# Mutations of a minibinder against a PaaI family thioesterase

The target was a PaaI family thioesterase from Enterobacteriaceae.

Target sequence: MFSEHPDGSVCADYTANHRHQGYTGLLHGGMTSTLLDAAMTHCLFMQGVQALTAELTVRFISPVCTGDKLMVCARLLGQRRGIYLLEAWLTKGQQQTVARATAKFIVPSQDIALAHR

Starting sequence of the 80-residue minibinder: SNSMREYELKGKNGVLRAVLEPGVLMLELEKDGETILTIKYFFRNLSVEVEVEDGVLRVRFFDKDGNLLYEEVYSKEELN

Predicted complex (target, then binder):
């Protein structure tokens, strides 16, 4: 479950599971990218924004093993005209960043929303 | 000498394209003729394998010892 901090960021705890790495059918396809995107999506939702991921950049920093206790966090970096820039980070333990993401979210037009279906 | 590799997974209503270069994997999801999602993975000191087989595009990231660290799996069913 995500918790919200006074600066508008959100965080959630997660225990790493190799089965997510093998799961089929998601646009992101894996545990790390899914957690990062989910945190950013939730961050926007808590601010009343429903938007779709249009660009996602993920940087792998350190390996993650099954059973690792992780925390994923996200925050809004900026916005204009229905375009939202966010970042997220995944940590192991208290301070070891194992992956980072930035993303551009857009509030869809009718045509974009139909294409995402 | 071409360090760029390209892959494609085609479904009924969409196409997932992958471009692998040293240190970067770029994915582009096209649906109904429009690019709707672009993903870039940056990595260092990892070996990356991309395979398209049986309607699945699979990406695996390995460390220098050959251990699987990350896996991303995309299915043709998501593109239909």
């Amino acid at each position: 479950m995500f918790s919200e901090h006074p600066d508008g960021s959100v965080c959630a705890d997660y225990t790493a599971n190799h089965r997510h790495q093998g799961y089929t059918g998601l646009l992101h396809g894996g545990m790390t990218s899914t957690l990062l995107d989910a945190a950013m999506t939730h961050c926007l939702f808590m601010q009343g924004v429903q938007a779709l991921t249009a660009e996602l950049t993920v940087r792998f920093i350190s390996p993650v093993c099954t059973g690792d206790k992780l925390m994923v966090c996200a925050r809004l970096l900026g916005q204009r005209r229905g375009i939202y820039l966010l970042e997220a980070w995944l940590t192991k333990g208290q301070q070891q960043t194992v992956a980072r993401a930035t993303a551009k979210f857009i509030v869809p037009s009718q045509d974009i929303a139909l294409a995402h279906r | 000498s071409n360090s760029m590799r390209e892959y494609e997974l085609k479904g009924k209503n969409g196409v997932l394209r992958a471009v692998l270069e040293p240190g970067v994997l770029m994915l582009e999801l096209e649906k109904d003729g429009e690019t709707i999602l672009t993903i870039k993975y940056f990595f260092r000191n990892l070996s990356v394998e991309v395979e398209v087989e049986d309607g699945v595009l699979r990406v695996r990231f390995f460390d220098k010892d050959g251990n699987l660290l990350y896996e991303e799996v995309y299915s043709k069913e998501e593109l239909n």

All structures and outcomes described here were computed, and none was measured in the laboratory.

## Gly14→Tyr

In the starting design, which served as the first template, Gly14 lay in a loop and had no stable contact with the target. Replacing it with tyrosine improved predicted binding, and the mutant became the template. The tyrosine found no lasting partner either, while binder Leu37 lost its contact with target Leu27 and binder Tyr74 its hydrogen bond to that residue's backbone. The contacts did not explain the gain.

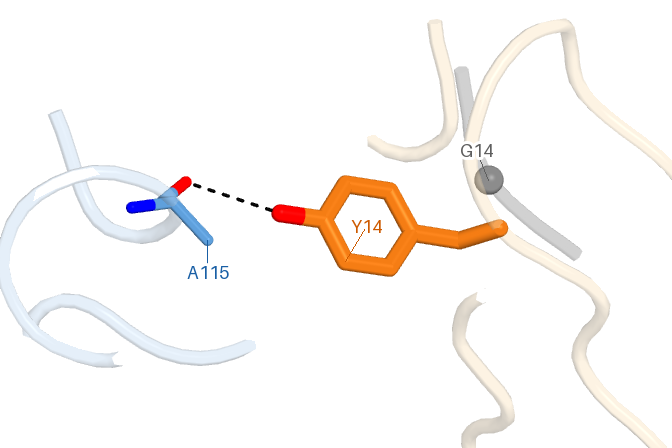
Gly14→Tyr near target Ala115, with the old side chain in gray, the new one in orange and the target in blue. In every panel, a dashed line is a polar contact in that particular model; the text counts only contacts that most of the models share.

## Asn45→Asp + Tyr70→Glu

Binder Asn45 was a loop residue without a steady partner, whereas Tyr70, on strand 7, lay against target Phe60 and hydrogen-bonded to the backbone of target Ser62. The double mutant scored above the template, and both mutations were carried forward. The binder shifted, and Glu70 settled against target Thr32, bonding to its backbone and side chain. Binder Phe43 and Leu46 now met target Phe60, although binder Glu72 lost a bond to target Ser33. A carboxylate can accept hydrogen bonds from amides and hydroxyls, which plausibly suited this helical site, but the mutant did not separate the two mutations.

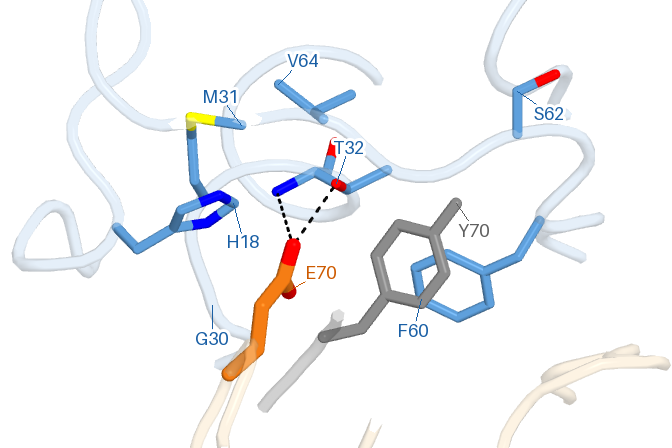
Tyr70→Glu among target residues including Met31, Thr32, Phe60 and Ser62.

## Ile39→Trp + Phe42→Tyr

Both positions belonged to binder strand 4, which paired with a target strand. Ile39 touched target Thr24, Leu27 and Leu56; Phe42 rested on target Thr57 and Arg59 and shared backbone hydrogen bonds with Val58 and Phe60. Predicted affinity fell sharply, and the template was kept. The mutant could not be placed reliably on the target, so its contacts were unknown. Tryptophan may have crowded the paired strands, though the added hydroxyl at position 42 could also have contributed.

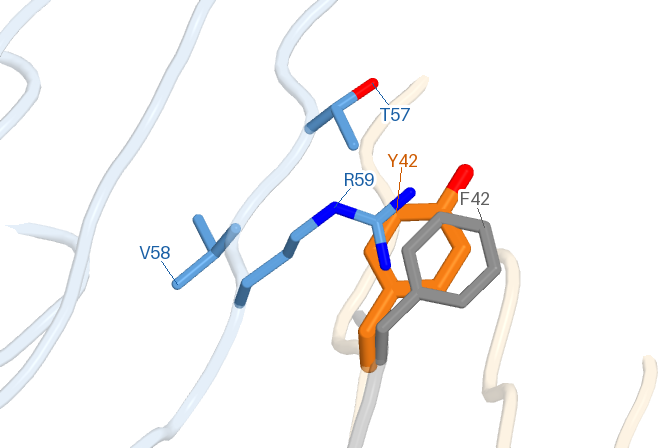
Phe42→Tyr laid onto the template's pose, beside target Thr57, Val58 and Arg59.

## Glu70→His

Binder Glu70, on strand 7, was hydrogen-bonded to the backbone and side chain of target Thr32. The histidine mutant was far inferior by the score and was set aside. His70 touched only target Gly30, the binder moved, and binder Tyr74 lost its bond to the backbone of target His28. An imidazole ring probably could not reproduce the charge and bonding geometry of the carboxylate.

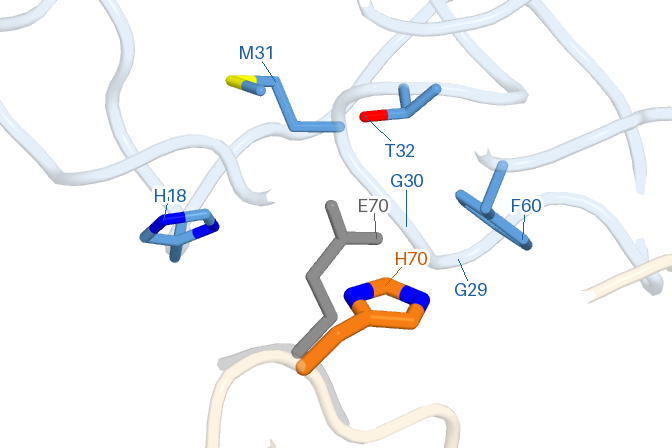
Glu70→His with target residues including Gly30, Met31 and Thr32.

## Glu6→Val

Glu6, on binder strand 1, made no persistent contact with the target. With valine in its place, predicted affinity rose, and this mutant became the template. Val6 likewise stayed off the target, so the interface offered no explanation. Valine's preference for β-strands may have favored the binder's own fold.

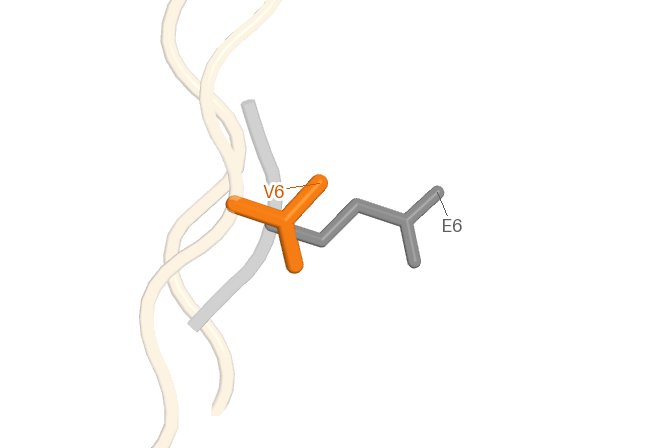
Glu6→Val, with no target residue near enough to be drawn.

## Tyr74→Leu

Tyr74, on binder strand 7, lay against target Leu27 and His28 and hydrogen-bonded to the His28 backbone. Leucine here greatly reduced predicted binding and was not retained. It touched target Leu26 and Leu27 but no longer engaged His28, and binder Tyr41 lost its hydrogen bond to target Ser33. Hydrophobic contact alone seemed a poor substitute for the reach and hydrogen bonding of tyrosine.

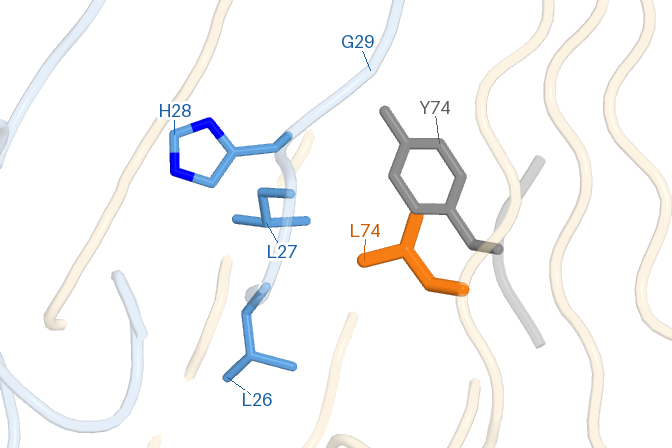
Tyr74→Leu beside target Leu26, Leu27, His28 and Gly29.

## Glu78→Leu

From a loop near the binder's C-terminus, Glu78 touched target His28 and formed a hydrogen bond with it. Predicted binding was essentially unchanged by leucine, and the template kept its glutamate. Leu78 only grazed target Leu26 and His28. The lost bond was apparently worth little, perhaps because water competes readily for polar groups at the rim of an interface.

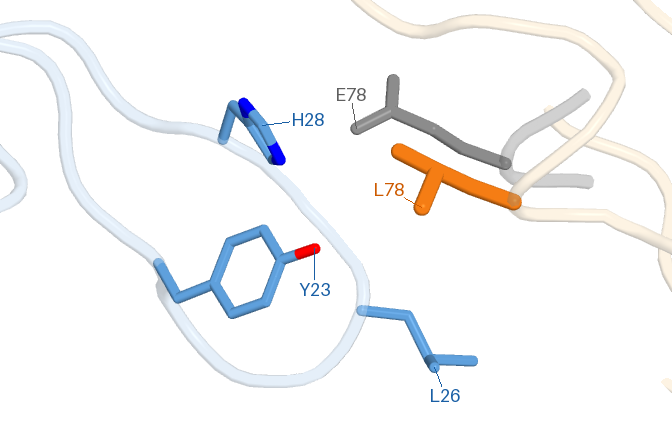
Glu78→Leu near target Tyr23, Leu26 and His28.

## Glu70→Tyr + Tyr74→Phe

In the current template, binder Glu70 contacted target Met31 and Thr32, bonding to their backbones and the threonine side chain, while binder Tyr74 engaged target Leu27 and His28. This mutant scored far below the template and was dropped. Tyr70 leaned on target Phe60 without those bonds, Phe74 had no lasting contact, and binder Tyr41 parted from target Ser33. The loss of polar anchors along strand 7 was a likely cause, with each mutation's share unresolved.

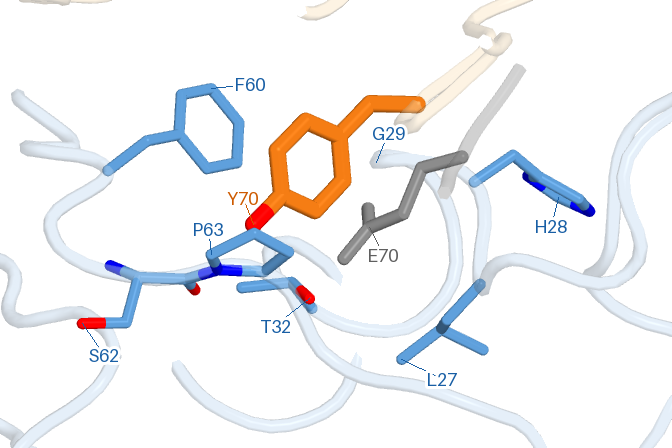
Glu70→Tyr in the double mutant, with target residues including Leu27, His28, Thr32 and Phe60.

## Thr38→Tyr

Thr38, on binder strand 4, formed main-chain hydrogen bonds with target Ala54 and Leu56. The tyrosine mutant was inferior by the score, so threonine stayed. Tyr38 preserved those bonds but added no contact of its own. Elsewhere, binder Ile36 reached target Asp111, binder Leu37 left target Thr53, and binder Tyr41 lost its bond to target Ser33. The larger ring may have disturbed the seating of the strand.

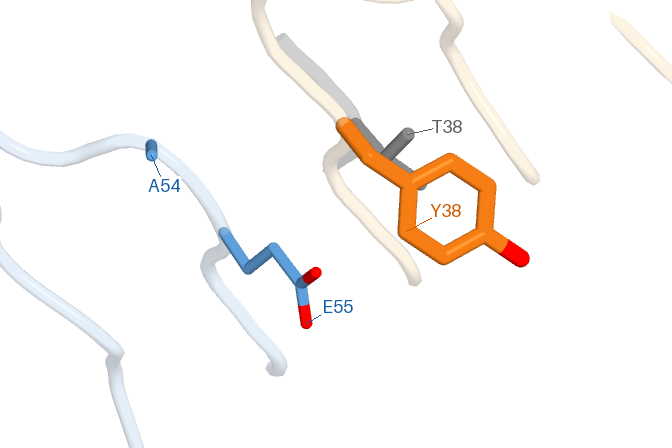
Thr38→Tyr alongside target Ala54 and Glu55.

## Glu70→Met

Binder Glu70, the hydrogen-bonding partner of target Met31 and Thr32, was exchanged for methionine, which is similarly flexible but nonpolar. Predicted affinity fell steeply, and the template stood. Met70 lay against target Gly29, Gly30 and Phe60 without forming hydrogen bonds. Filling the space was apparently insufficient, which suggested that the polar tip of glutamate was what mattered.

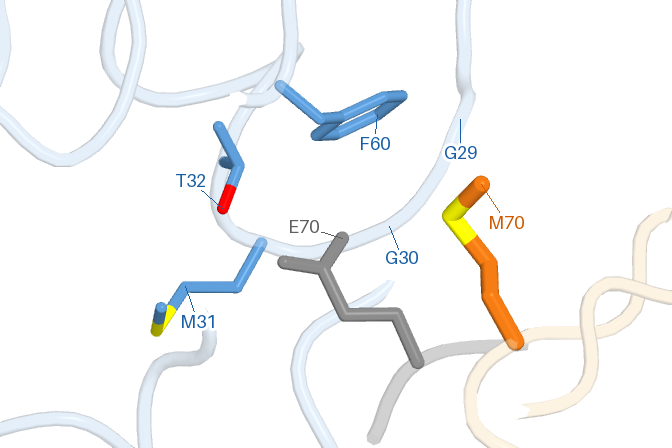
Glu70→Met among target Gly29, Gly30, Met31, Thr32 and Phe60.

## Thr38→Trp + Lys40→Asn

These residues of binder strand 4 held the target through backbone hydrogen bonds, Thr38 to Ala54 and Leu56, and Lys40 to Leu56 and Val58. Together the mutations strongly reduced predicted binding, and neither was kept. The pairing survived, Trp38 touched target Glu55, and Asn40 bonded to target Thr57. However, binder Leu16 and Tyr74 lost contact with target Leu27, and binder Tyr41 its bond to target Ser33. These losses may have outweighed the local gains, though neither mutation could be singled out.

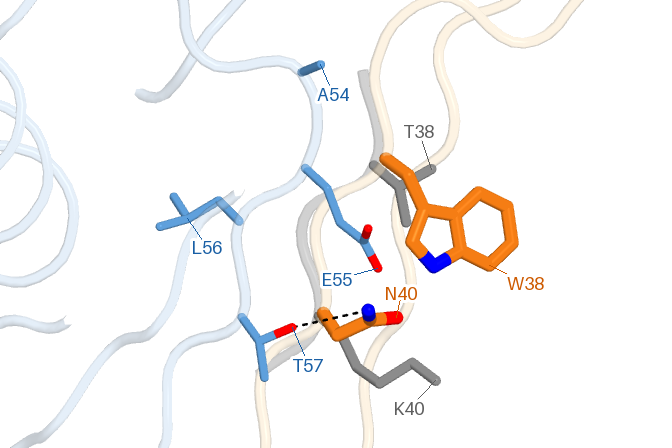
Thr38→Trp + Lys40→Asn opposite target Ala54, Glu55, Leu56 and Thr57.

## Glu70→Met + Tyr74→Phe

On binder strand 7, Glu70 bonded to target Met31 and Thr32, and Tyr74 to the backbone of target His28. By the score, the double mutant was far inferior, and it was discarded. Met70 again touched target Gly29, Gly30 and Phe60, while Phe74 again lacked a stable partner, suggesting that the tyrosine hydroxyl helped position the ring. Since methionine alone had been very costly, the effect of phenylalanine on the outcome remained uncertain.

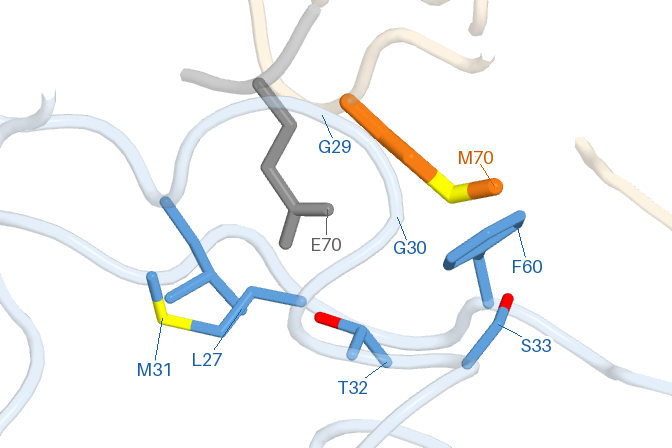
Glu70→Met in the double mutant, with target residues including Gly29, Gly30, Thr32 and Phe60.

## Glu71→Asp

Glu71, also on binder strand 7, made only glancing contact with target Gly30. The aspartate mutant scored below the template and was not adopted. Asp71 brushed Gly30 just as lightly, but neighboring binder Glu70 traded its packing against target Met31 for contact with target Phe60. The effect was probably indirect, possibly reflecting aspartate's low preference for β-strands.

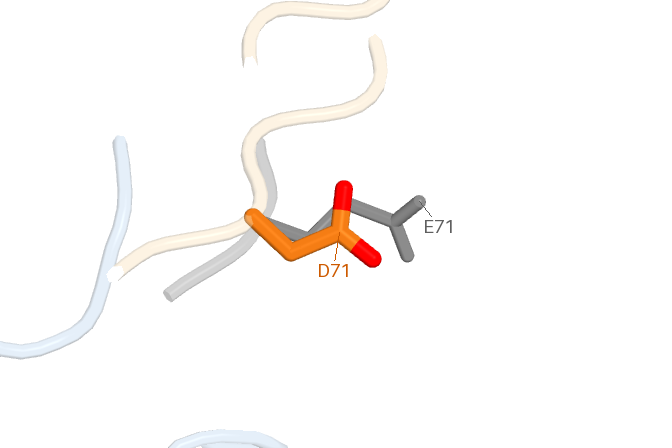
Glu71→Asp, with no target residue within drawing distance.

## Thr38→Ile + Tyr74→Ile

Binder Thr38 paired through its backbone with target Ala54 and Leu56, and binder Tyr74 engaged target Leu27 and His28. With isoleucine at both positions, predicted affinity fell a long way, leaving the template in place. Ile38 maintained the pairing, but Ile74 made no consistent contact, and binder Tyr41 separated from target Ser33. The result resembled that of Tyr74→Leu and fitted a need for tyrosine at position 74, although a cost from Ile38 could not be excluded.

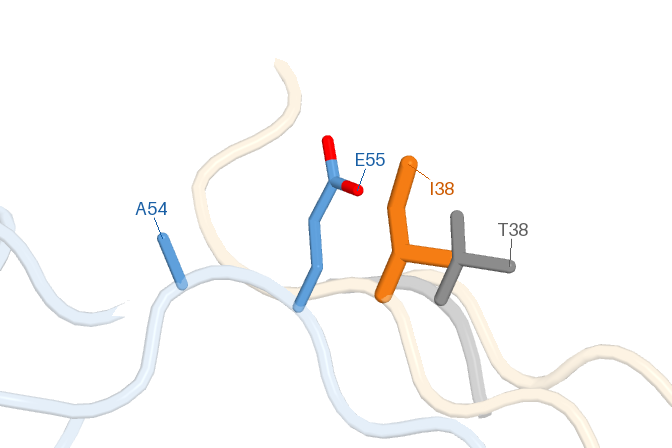
Thr38→Ile next to target Ala54 and Glu55.

## Glu72→Asn

Glu72, on binder strand 7, stretched across target Gly29 and Gly30 and hydrogen-bonded to the Gly30 backbone. Predicted binding was reduced with asparagine, and glutamate was retained. Asn72 kept the bond and the Gly29 contact but no longer nestled against Gly30. Among other changes, binder Tyr14 gained a bond to target Asp111 and binder Tyr41 lost its bond to target Ser33. The shorter side chain probably covered the glycines less well.

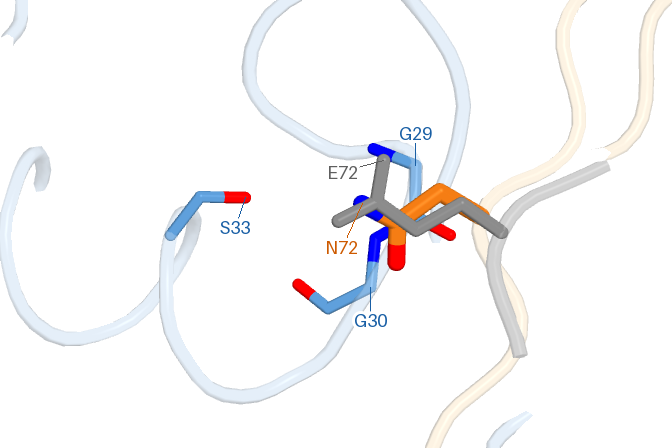
Glu72→Asn beside target Gly29, Gly30 and Ser33.

## Glu70→Tyr + Glu72→Leu

Between them, these binder glutamates bonded to the target backbone at Gly30, Met31 and Thr32. The mutant replacing both scored far below the template and was not carried forward. Tyr70 lay against target Phe60 and bonded to the backbone of target Ser62, while Leu72 touched only target Gly29. Neither bonded to the backbone that the glutamates had held, a plausible reason for their combined cost.

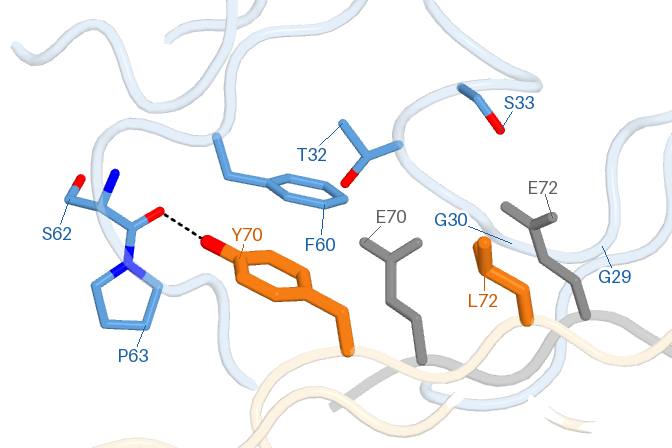
Glu70→Tyr + Glu72→Leu with target residues including Gly29, Gly30, Thr32, Phe60 and Ser62.

## Glu70→Tyr

This mutation alone restored the starting residue in place of binder Glu70, the partner of target Met31 and Thr32. Predicted affinity fell, and the template was kept. Tyr70 contacted target His18 and Phe60 and bonded to the backbone of target Val64. These alternative contacts may explain why tyrosine cost less than histidine or methionine. The comparison supported a role for Glu70 in the earlier gain with Asn45→Asp, and implied that Tyr74→Phe and Glu72→Leu had each deepened the loss when paired with Tyr70.

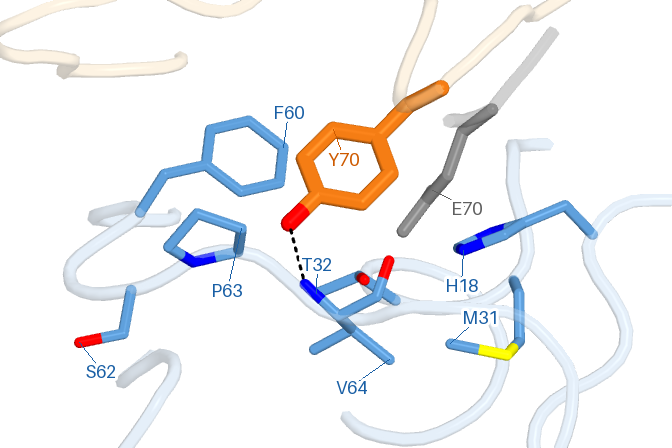
Glu70→Tyr among target residues including His18, Thr32, Phe60 and Val64.

## Phe43→Val

Phe43, in the loop after binder strand 4, rested against target Phe60. The valine mutant was inferior by the score and was set aside. Val43 had no steady hold on the target, binder Phe42 lost its backbone bond to Phe60, and binder Tyr41 left target Ser33. Although binder Leu69 gained contact with target Phe60, valine was probably too small to secure this end of the strand pairing.

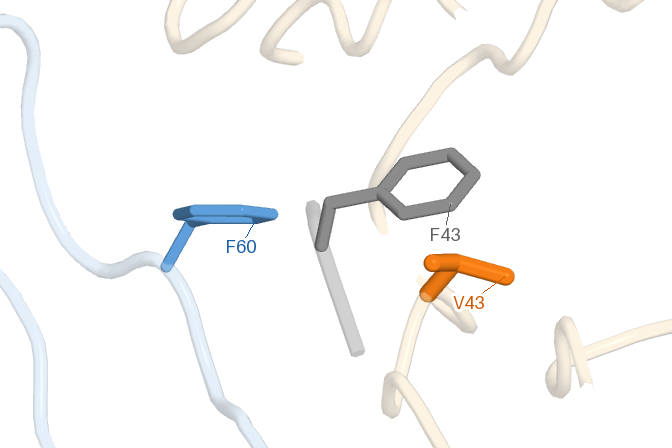
Phe43→Val next to target Phe60.

## Glu72→Asp

Binder Glu72, which covered target Gly29 and Gly30 and bonded to the latter's backbone, was shortened by one methylene group. Predicted binding was reduced, and the template remained. Like asparagine, Asp72 kept the hydrogen bond and the Gly29 contact but lost the close fit against Gly30. Because the charge was preserved, side-chain length seemed the likelier explanation for both results.

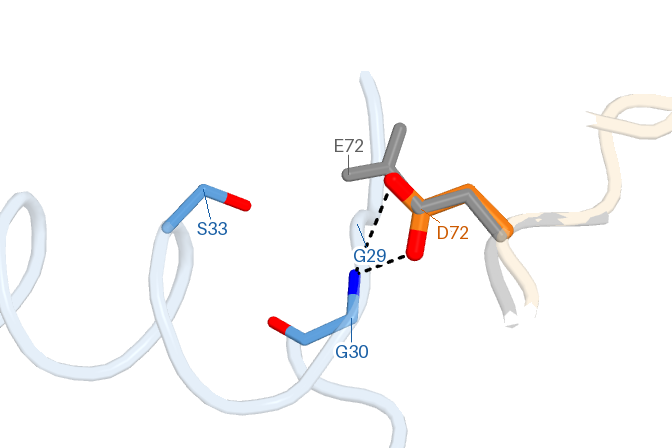
Glu72→Asp near target Gly29, Gly30 and Ser33.

## Glu6→Val + Gly14→Tyr + Asn45→Asp + Tyr70→Glu

The best design overall carried these four mutations. It scored far above the starting design, and its interface was predicted with confidence.

Final sequence: SNSMRVYELKGKNYVLRAVLEPGVLMLELEKDGETILTIKYFFRDLSVEVEVEDGVLRVRFFDKDGNLLEEEVYSKEELN

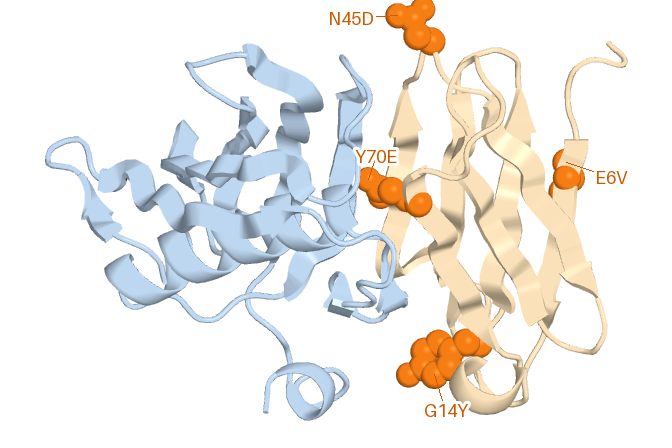
The final complex, with the target in pale blue, the binder in pale orange and the side chains that differ from the start as orange spheres.

The predictions favored a binder whose strand 4 paired, through the backbones of residues 38, 40 and 42, with the target strand from Ala54 to Phe60. Hydrophobic side chains flanked this pairing: binder Leu16, Leu29, Leu37 and Ile39 gathered around target Leu27, and binder Tyr41, Phe43, Leu46 and Phe61 around target Phe60. Binder Tyr41 also bonded to target Ser33, a link missing from many lower-scoring mutants.

On binder strand 7, the predictions favored polar side chains with sufficient reach: glutamate at 70 for target Met31 and Thr32, glutamate at 72 for target Gly29 and Gly30, and tyrosine at 74 for target Leu27 and His28. Binder position 78 tolerated leucine, while Val6 and Tyr14 were preferred for reasons the contacts did not reveal.

The binder changes to avoid, by these predictions, were replacing the carboxylate at 70 or the tyrosine at 74, shortening residues 43, 71 or 72, and placing larger aromatic side chains along strand 4, although only Thr38→Tyr tested such bulk in isolation.